Substitutions in a minibinder against a Xanthomonadaceae TonB C-terminal domain

The binder covers a patch on a TonB C-terminal domain-containing protein from Xanthomonadaceae, formed by two helical stretches and their adjoining loops. Alanine, valine, leucine, methionine and phenylalanine make a nonpolar surface there, with arginines alongside. All structures and binding outcomes described here are computed predictions rather than measurements.

Target sequence: MAMLVLACVMAPVAAQETSGIATDEALVVEDGEGGRYWSRDASVASSSVPRYPRAALVAGMTGCVNIGFIIEPDGTTSGHRVLIGKTSFTGTRRRSTVIGQFAQATVDMLKTFRYQPGPENPRRLRGFASTFADFSLEGSGGRGSECRIENLTAFMRAAAEEPLPH

Starting design, an 81-residue minibinder: EIEISAKDLVEFLKELKRNYAGIDLTEEDLEFLINFFNPDNIEPDEEDELGNPVPRPDGIYRVRLRFEGGVWRLRIELIER

Modelled complex:
């Protein structure tokens, strides 16, 4: 009983399977909370649109991703990882490499982001946030809704309840 | 605009990697495309009945190369398997 309590009670562990980051100390940053813990620093120039990967553009690949990341105390981002990946390519092995193209473009964008602490986070505790990016071409239709996460806390909780990865 | 086989497409991309400047692709982008389109590549998304990877089948591709915005832009479209 104590062993189970130790594993489950210390924190909502939606990101317990994420490697290397103390997620039980990270504030989950939801888009709908108005920057309560962290918000984008509008005074820092950054792109809110990832660059379409050139190889994907050449080969007509489309898709979307949702990238989870840590907001560090200095307002930079780190620990980027794919939470959701979708692509027009139907194969299994090459699907992940195509998703990887879109993920890297989104991570490159996120590395330009700077955050400032919100009114409920003056101590600059680490945040965990996510963002989605849609990669569509004219005439192919967007897939953005397939990669949205409307409630990141619920998403992380659901991910923690999945069977152990192989 | 031309229509070529996967083998000819791969050779075209290798030539671009070797000898061409002014294209809006890096060497890494070209290596990705070469491996992606190469019918002899053992990394296909298809497997035989025993789970062994099979090479990507040859196909016919439409290749466009246009000079736009000061760089050459390449587009590749599969039109026949």

At the start, the binder's second helix lays F32, L33, F36 and F37 across target residues including A55, V58, A59, M61 and F89. The binder's third strand meets target L57 and V58 through L74, R75 and I76, and its loop residue D24 forms a salt bridge with target R54. Each trial modifies the working design, meaning the best so far, and is compared with it.

Trial 1 makes L33W, R56A, L74F and R75Y. With these in place, the binder is predicted to bind worse. In the working design, L33 rests against target A55 and V58, L74 against target V58, and R75 against target L57. The variant has no reliable pose, but three new aromatic rings may crowd this patch. Removing the loop's R56 from beside the like-charged target R94 evidently does not compensate.

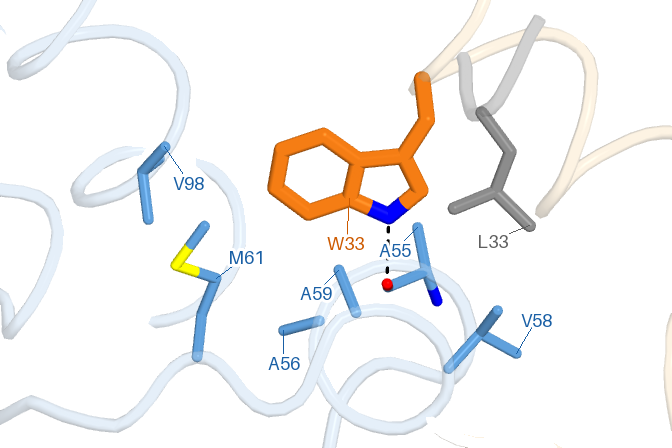
Binder L33W, with the old side chain gray and the new one orange, among target A55, A56, V58, A59, M61 and V98 in blue. Each close-up shows one of several predicted models, with close polar atoms joined by dashes; the text counts only contacts that most of the models share.

Trial 2 makes L33R, E43D and R75K, and predicted binding deteriorates. The loop residue E43 only grazes target R94 beforehand, and R75K preserves charge. No dependable pose emerges, but L33R is the likeliest cause, since it brings a charge to the nonpolar target A55 and V58.

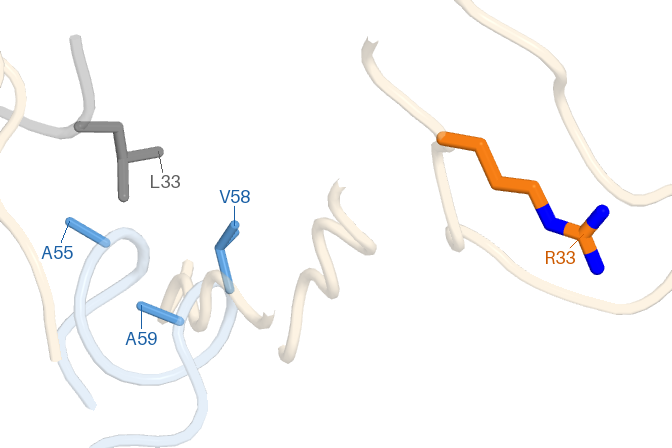
Binder L33R, overlaid on the earlier pose, with target A55, V58 and A59.

Trial 3 pairs L33F with R56W. The modelled interface is worse than the working design's, and the binder's placement is uncertain. Phenylalanine keeps position 33 nonpolar, but its rigid ring may fit target A55 and V58 less well than leucine. The bulky tryptophan near target R94 could also be responsible.

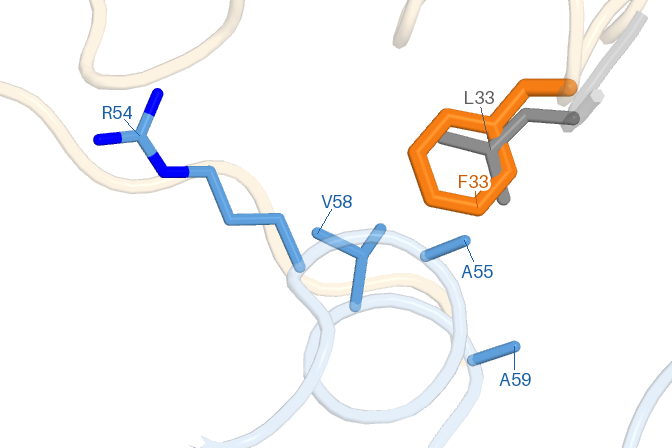
Binder L33F with target R54, A55, V58 and A59.

Trial 4 combines N41G, G51S and R56F, for a predicted loss in affinity. Binder N41, in a loop, and G51, in the first strand, have no steady target contact to lose, and R56F should relieve repulsion from target R94. The variant cannot be placed reliably, and the contacts do not explain the loss.

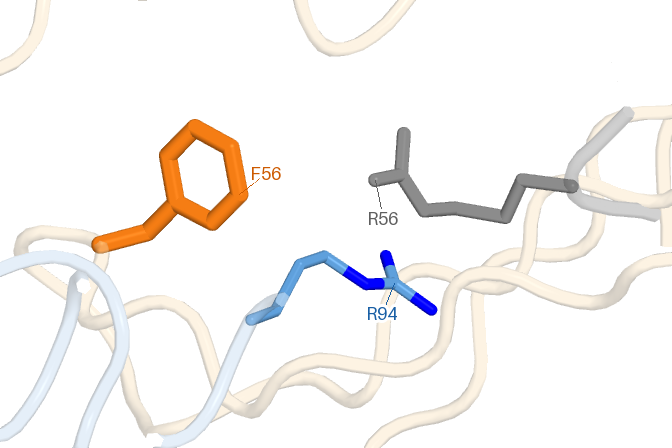
Binder R56F, overlaid on the earlier pose, with target R94.

Trial 5 makes D29S, F36Y, F37W and R56K, which the model says weaken the interface. Binder D29 only brushes target R54 and A55, and R56K keeps its charge. F36, however, nestles against target M61, F89 and R94, and F37 covers target A59. An added hydroxyl and a larger ring may disturb that fit, though there is no trustworthy pose to confirm it.

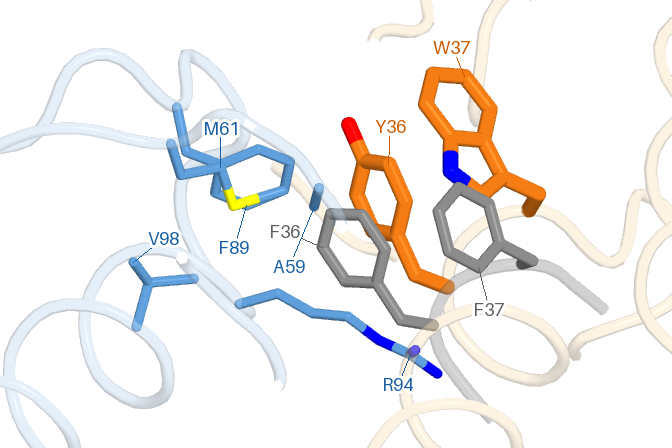
Binder F36Y and F37W with target A59, M61, F89, R94 and V98.

Trial 6 makes L33R, P44V and R75T. With these, the binder is expected to bind worse, and it finds no clear pose. The loop's P44 has no steady target contact, so suspicion falls again on a charge at position 33, and on a threonine that may not reach target L57.

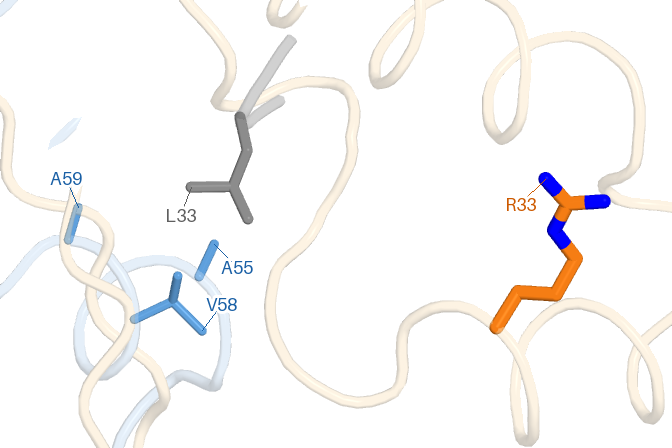
Binder L33R, superimposed on the earlier pose, beside target A55, V58 and A59.

Trial 7 makes F12L, D29E, N35D and P44E, and predicted binding improves. In the second helix, E29 now lies against target R54 and forms a salt bridge, plausibly because glutamate reaches one carbon farther than aspartate. D35 pairs with target R93, where asparagine had no lasting contact. Binder positions 12 and 44 have no steady contact before or after. The new charge pairs are a reasonable explanation, though neither is tested alone. All four substitutions enter the working design.

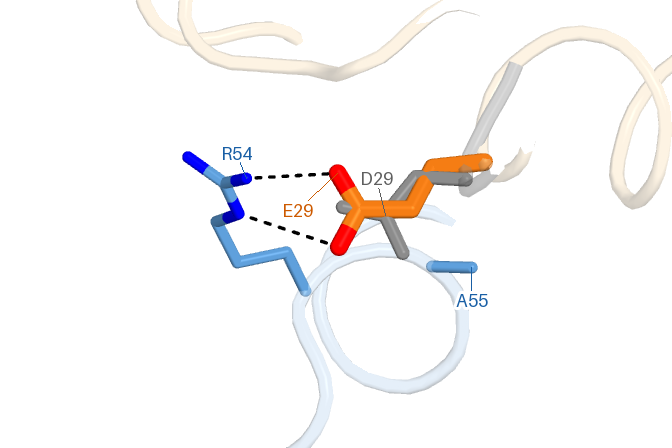
Binder D29E with target R54 and A55.

Trial 8 pairs F36M with P57E. The computed interface is worse, with no settled pose. The loop's P57 only skims target R94, whereas F36 contacts target M61, F89, R94 and V98. A flexible methionine probably fills that space less well than a flat ring, although losing the proline may also matter.

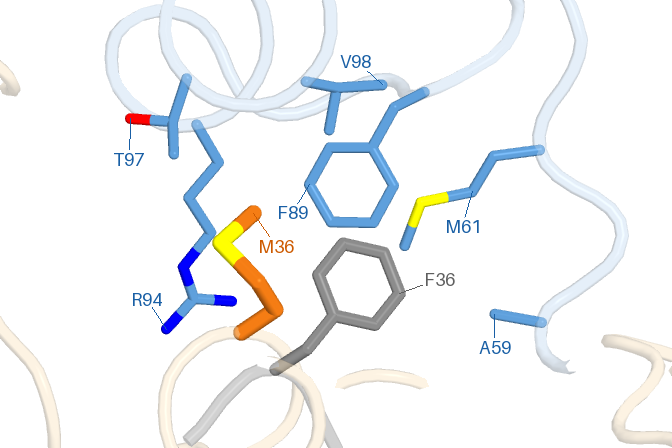
Binder F36M with target A59, M61, F89, R94, T97 and V98.

Trial 9 combines E29R, E47D, R75K and I76Q, for a large predicted loss in affinity. E29R puts a positive charge where glutamate paired with target R54. I76Q makes polar a residue that lies against target V58 and shares a backbone hydrogen bond with it. Both look more disruptive than the two charge-preserving substitutions, but the variant gives no reliable pose to check.

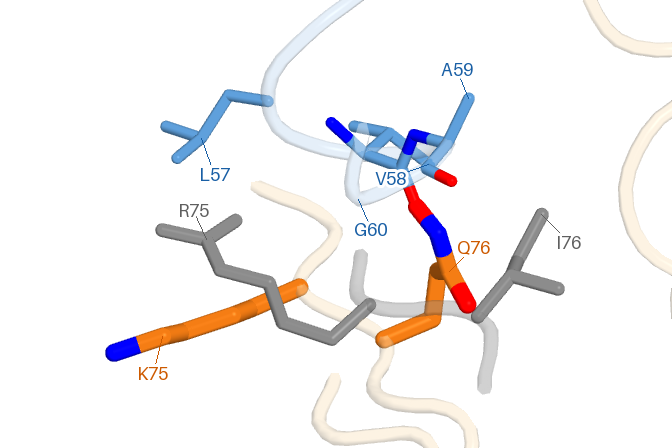
Binder I76Q and R75K with target L57, V58, A59 and G60.

Trial 10 makes K17W, E43D and D48H, which the model says strengthen the interface. Two positions that lacked steady contacts now engage: W17, in the first helix, lies on target L57 and V58, and H48, in the first strand, meets target F89. These rings plausibly help by covering nonpolar surface. D43 gives up the salt bridge and hydrogen bond that E43 had made with target R94, and only grazes target G91 and T92.

The pose also shifts. Binder L13 reaches target V58 as L33 and L74 leave it, and binder I23 meets target R54 as D24 loses its salt bridge there. All three substitutions are carried forward.

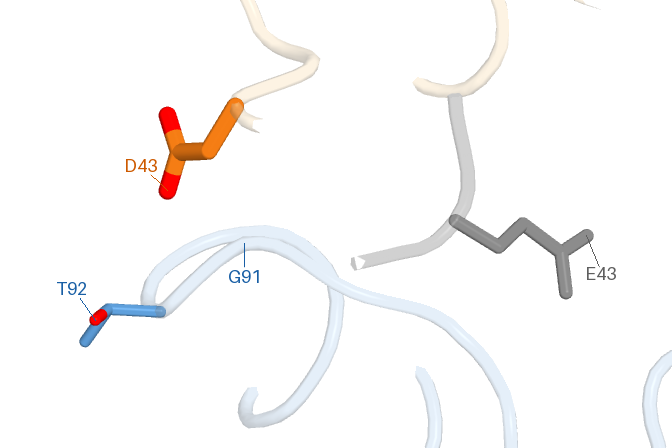
Binder E43D, with the old binder overlaid on the new pose, beside target G91 and T92.

Trial 11 makes L33W, D43S, E46V and H48M. With these in place, the binder is predicted to bind far worse and has no dependable pose. E46V removes the first strand's salt bridge to target R94, H48M takes the ring off target F89, and L33W again adds bulk beside target A55. Any of these could contribute, as could losing the loop's charge at position 43.

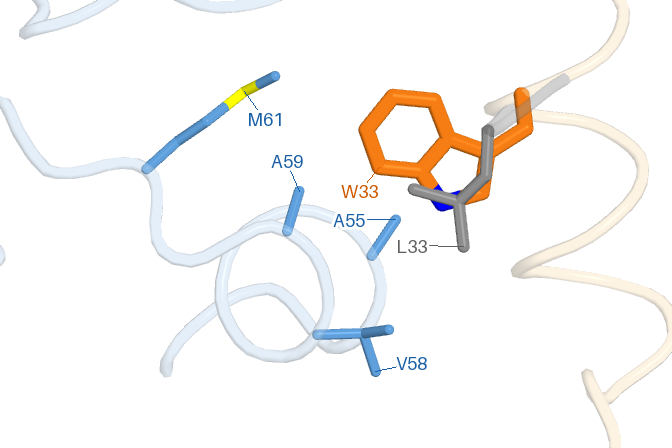
Binder L33W with target A55, V58, A59 and M61.

Trial 12 makes D24E, T26A, E29F and F36E, and predicted binding deteriorates sharply. The binder's placement is uncertain, but the old contacts suggest why. E29F cannot keep the salt bridge to target R54, and F36E puts a carboxylate among target M61, F89 and V98, where shedding its water would be costly. The two loop substitutions near target R54 look milder.

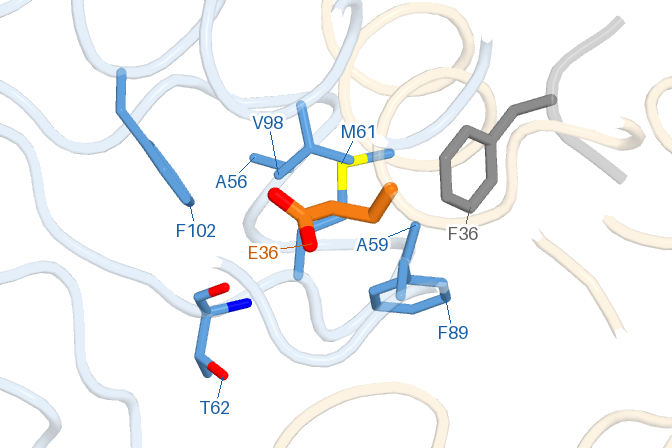
Binder F36E, overlaid on the earlier pose, with target A56, A59, M61, T62, F89, V98 and F102.

Trial 13 pairs T26D with V63I. The modelled interface is better than the working design's. Loop position 26 only brushes target R54 either way, and position 63, in the second strand, has no steady target contact. Binder F36 regains a backbone hydrogen bond to target R94. Extra negative charge near an arginine may help, but the contacts offer no direct explanation. Both substitutions are kept.

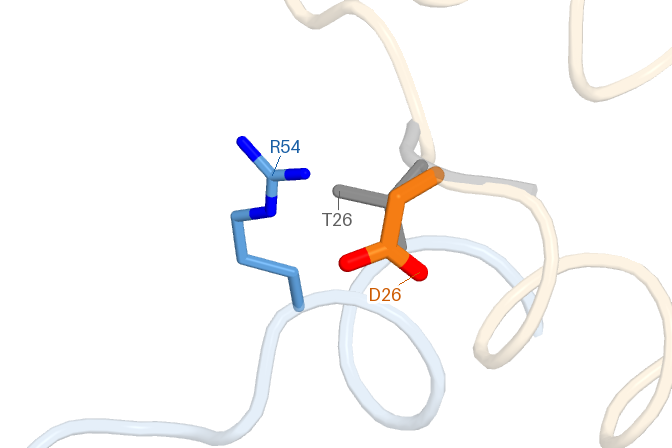
Binder T26D with target R54.

Trial 14 combines N41E, I42D and R56F, for a predicted gain in affinity. Binder N41 and I42 had rested against target R94, and none of the three new loop residues makes a steady contact. The gains lie elsewhere: W17 hydrogen-bonds to the backbone of target V58, F36 reaches target T97, and the N38 backbone bonds to target R93. A more acidic loop may settle better beside the target's arginines. All three substitutions are kept.

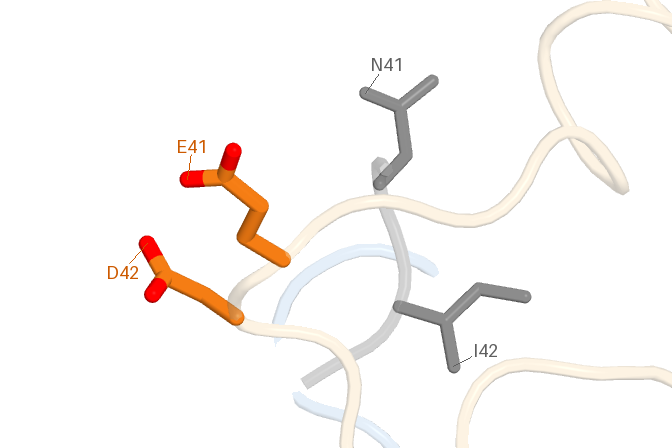
Binder N41E and I42D, with the old binder overlaid on the new pose and no target residue near enough to draw.

Trial 15 pairs N52L with E80R, which the model says weaken the interface. The loop's N52 had hydrogen-bonded to the backbone of target E138 and G139, whereas leucine only grazes target L137. Position 80, in the third strand, has no steady contact either way. Binder E46 loses its bond to the backbone of target T90, while F37 and H48 gain hydrogen bonds to target R94 and S88, respectively. Swapping an acid for a base may be unfavorable against an arginine-rich site, even at a distance.

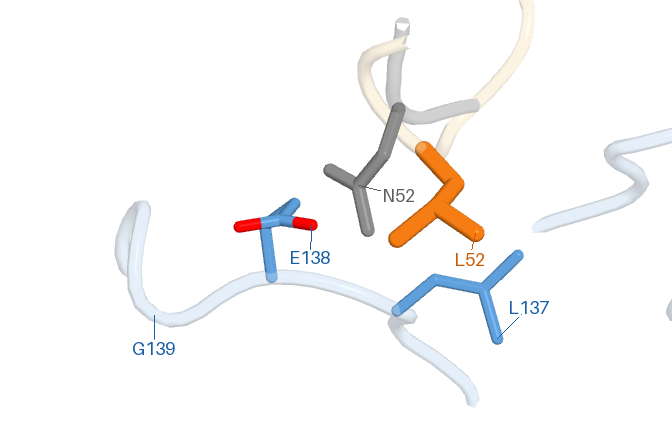
Binder N52L with target L137, E138 and G139.

Trial 16 pairs G51S with N52L. With these, the binder is expected to bind better. G51 had skimmed target G60 and L137, and neither new residue holds a steady contact. Elsewhere, the F37 backbone bonds to target R94 and H48 settles against target G60. The N52 hydrogen bonds therefore seem dispensable, and the contrast with trial 15 could reflect adding S51, retaining E80, or both. Both substitutions are kept.

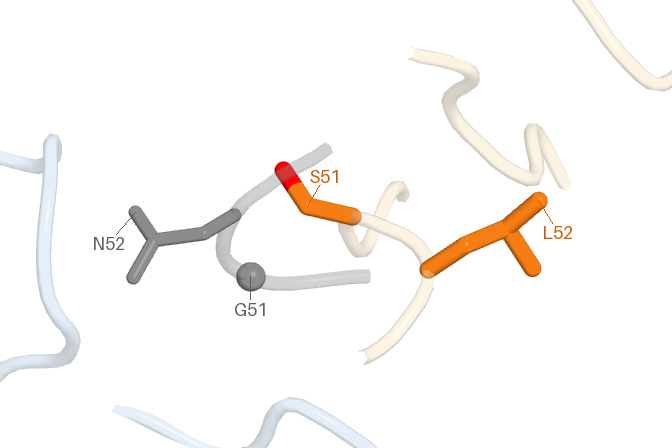
Binder N52L and G51S, with the old binder overlaid on the new pose and no target residue near enough to draw.

The trial 16 design is the best overall. It is predicted to bind far better than the start, and its interface is modelled with confidence. It carries F12L, K17W, T26D, D29E, N35D, N41E, I42D, E43D, P44E, D48H, G51S, N52L, R56F and V63I.

Final design: EIEISAKDLVELLKELWRNYAGIDLDEEELEFLIDFFNPDEDDEDEEHELSLPVPFPDGIYRIRLRFEGGVWRLRIELIER

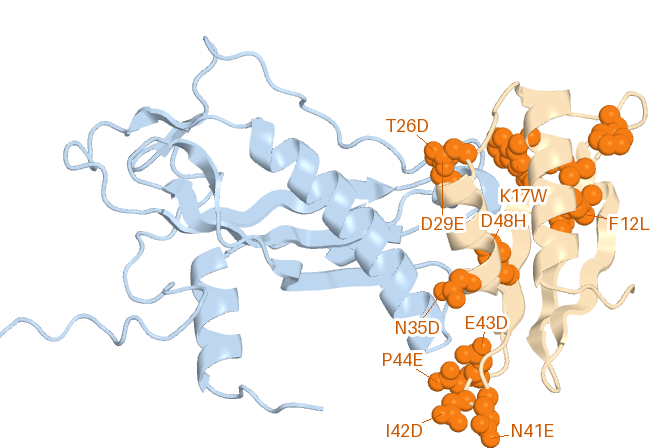
The final complex, with the target pale blue, the binder pale orange and side chains that differ from the start as orange spheres.

Against this target, the predictions favor a nonpolar center bordered by acids. Binder F32, F36 and F37 supply aromatic rings over target A55, A59, M61, F89 and V98, with a modest leucine at position 33. W17 covers target L57 and V58, while H48 and L50 extend the contact around target A59, G60 and F89. At the rim, binder E29 pairs with target R54, D40 with target R93, and D43 with target R93 and R94. Binder E44 and E46 hydrogen-bond to the target backbone from T90 to T92, and the binder backbone from F36 to N38 holds target R94.

The predictions disfavor variants that put an aromatic residue or arginine at binder position 33, replace F36, remove the acid at 29 or 46, or alter R75 and I76. Every trial changes several residues together, so these preferences are inferred from combinations.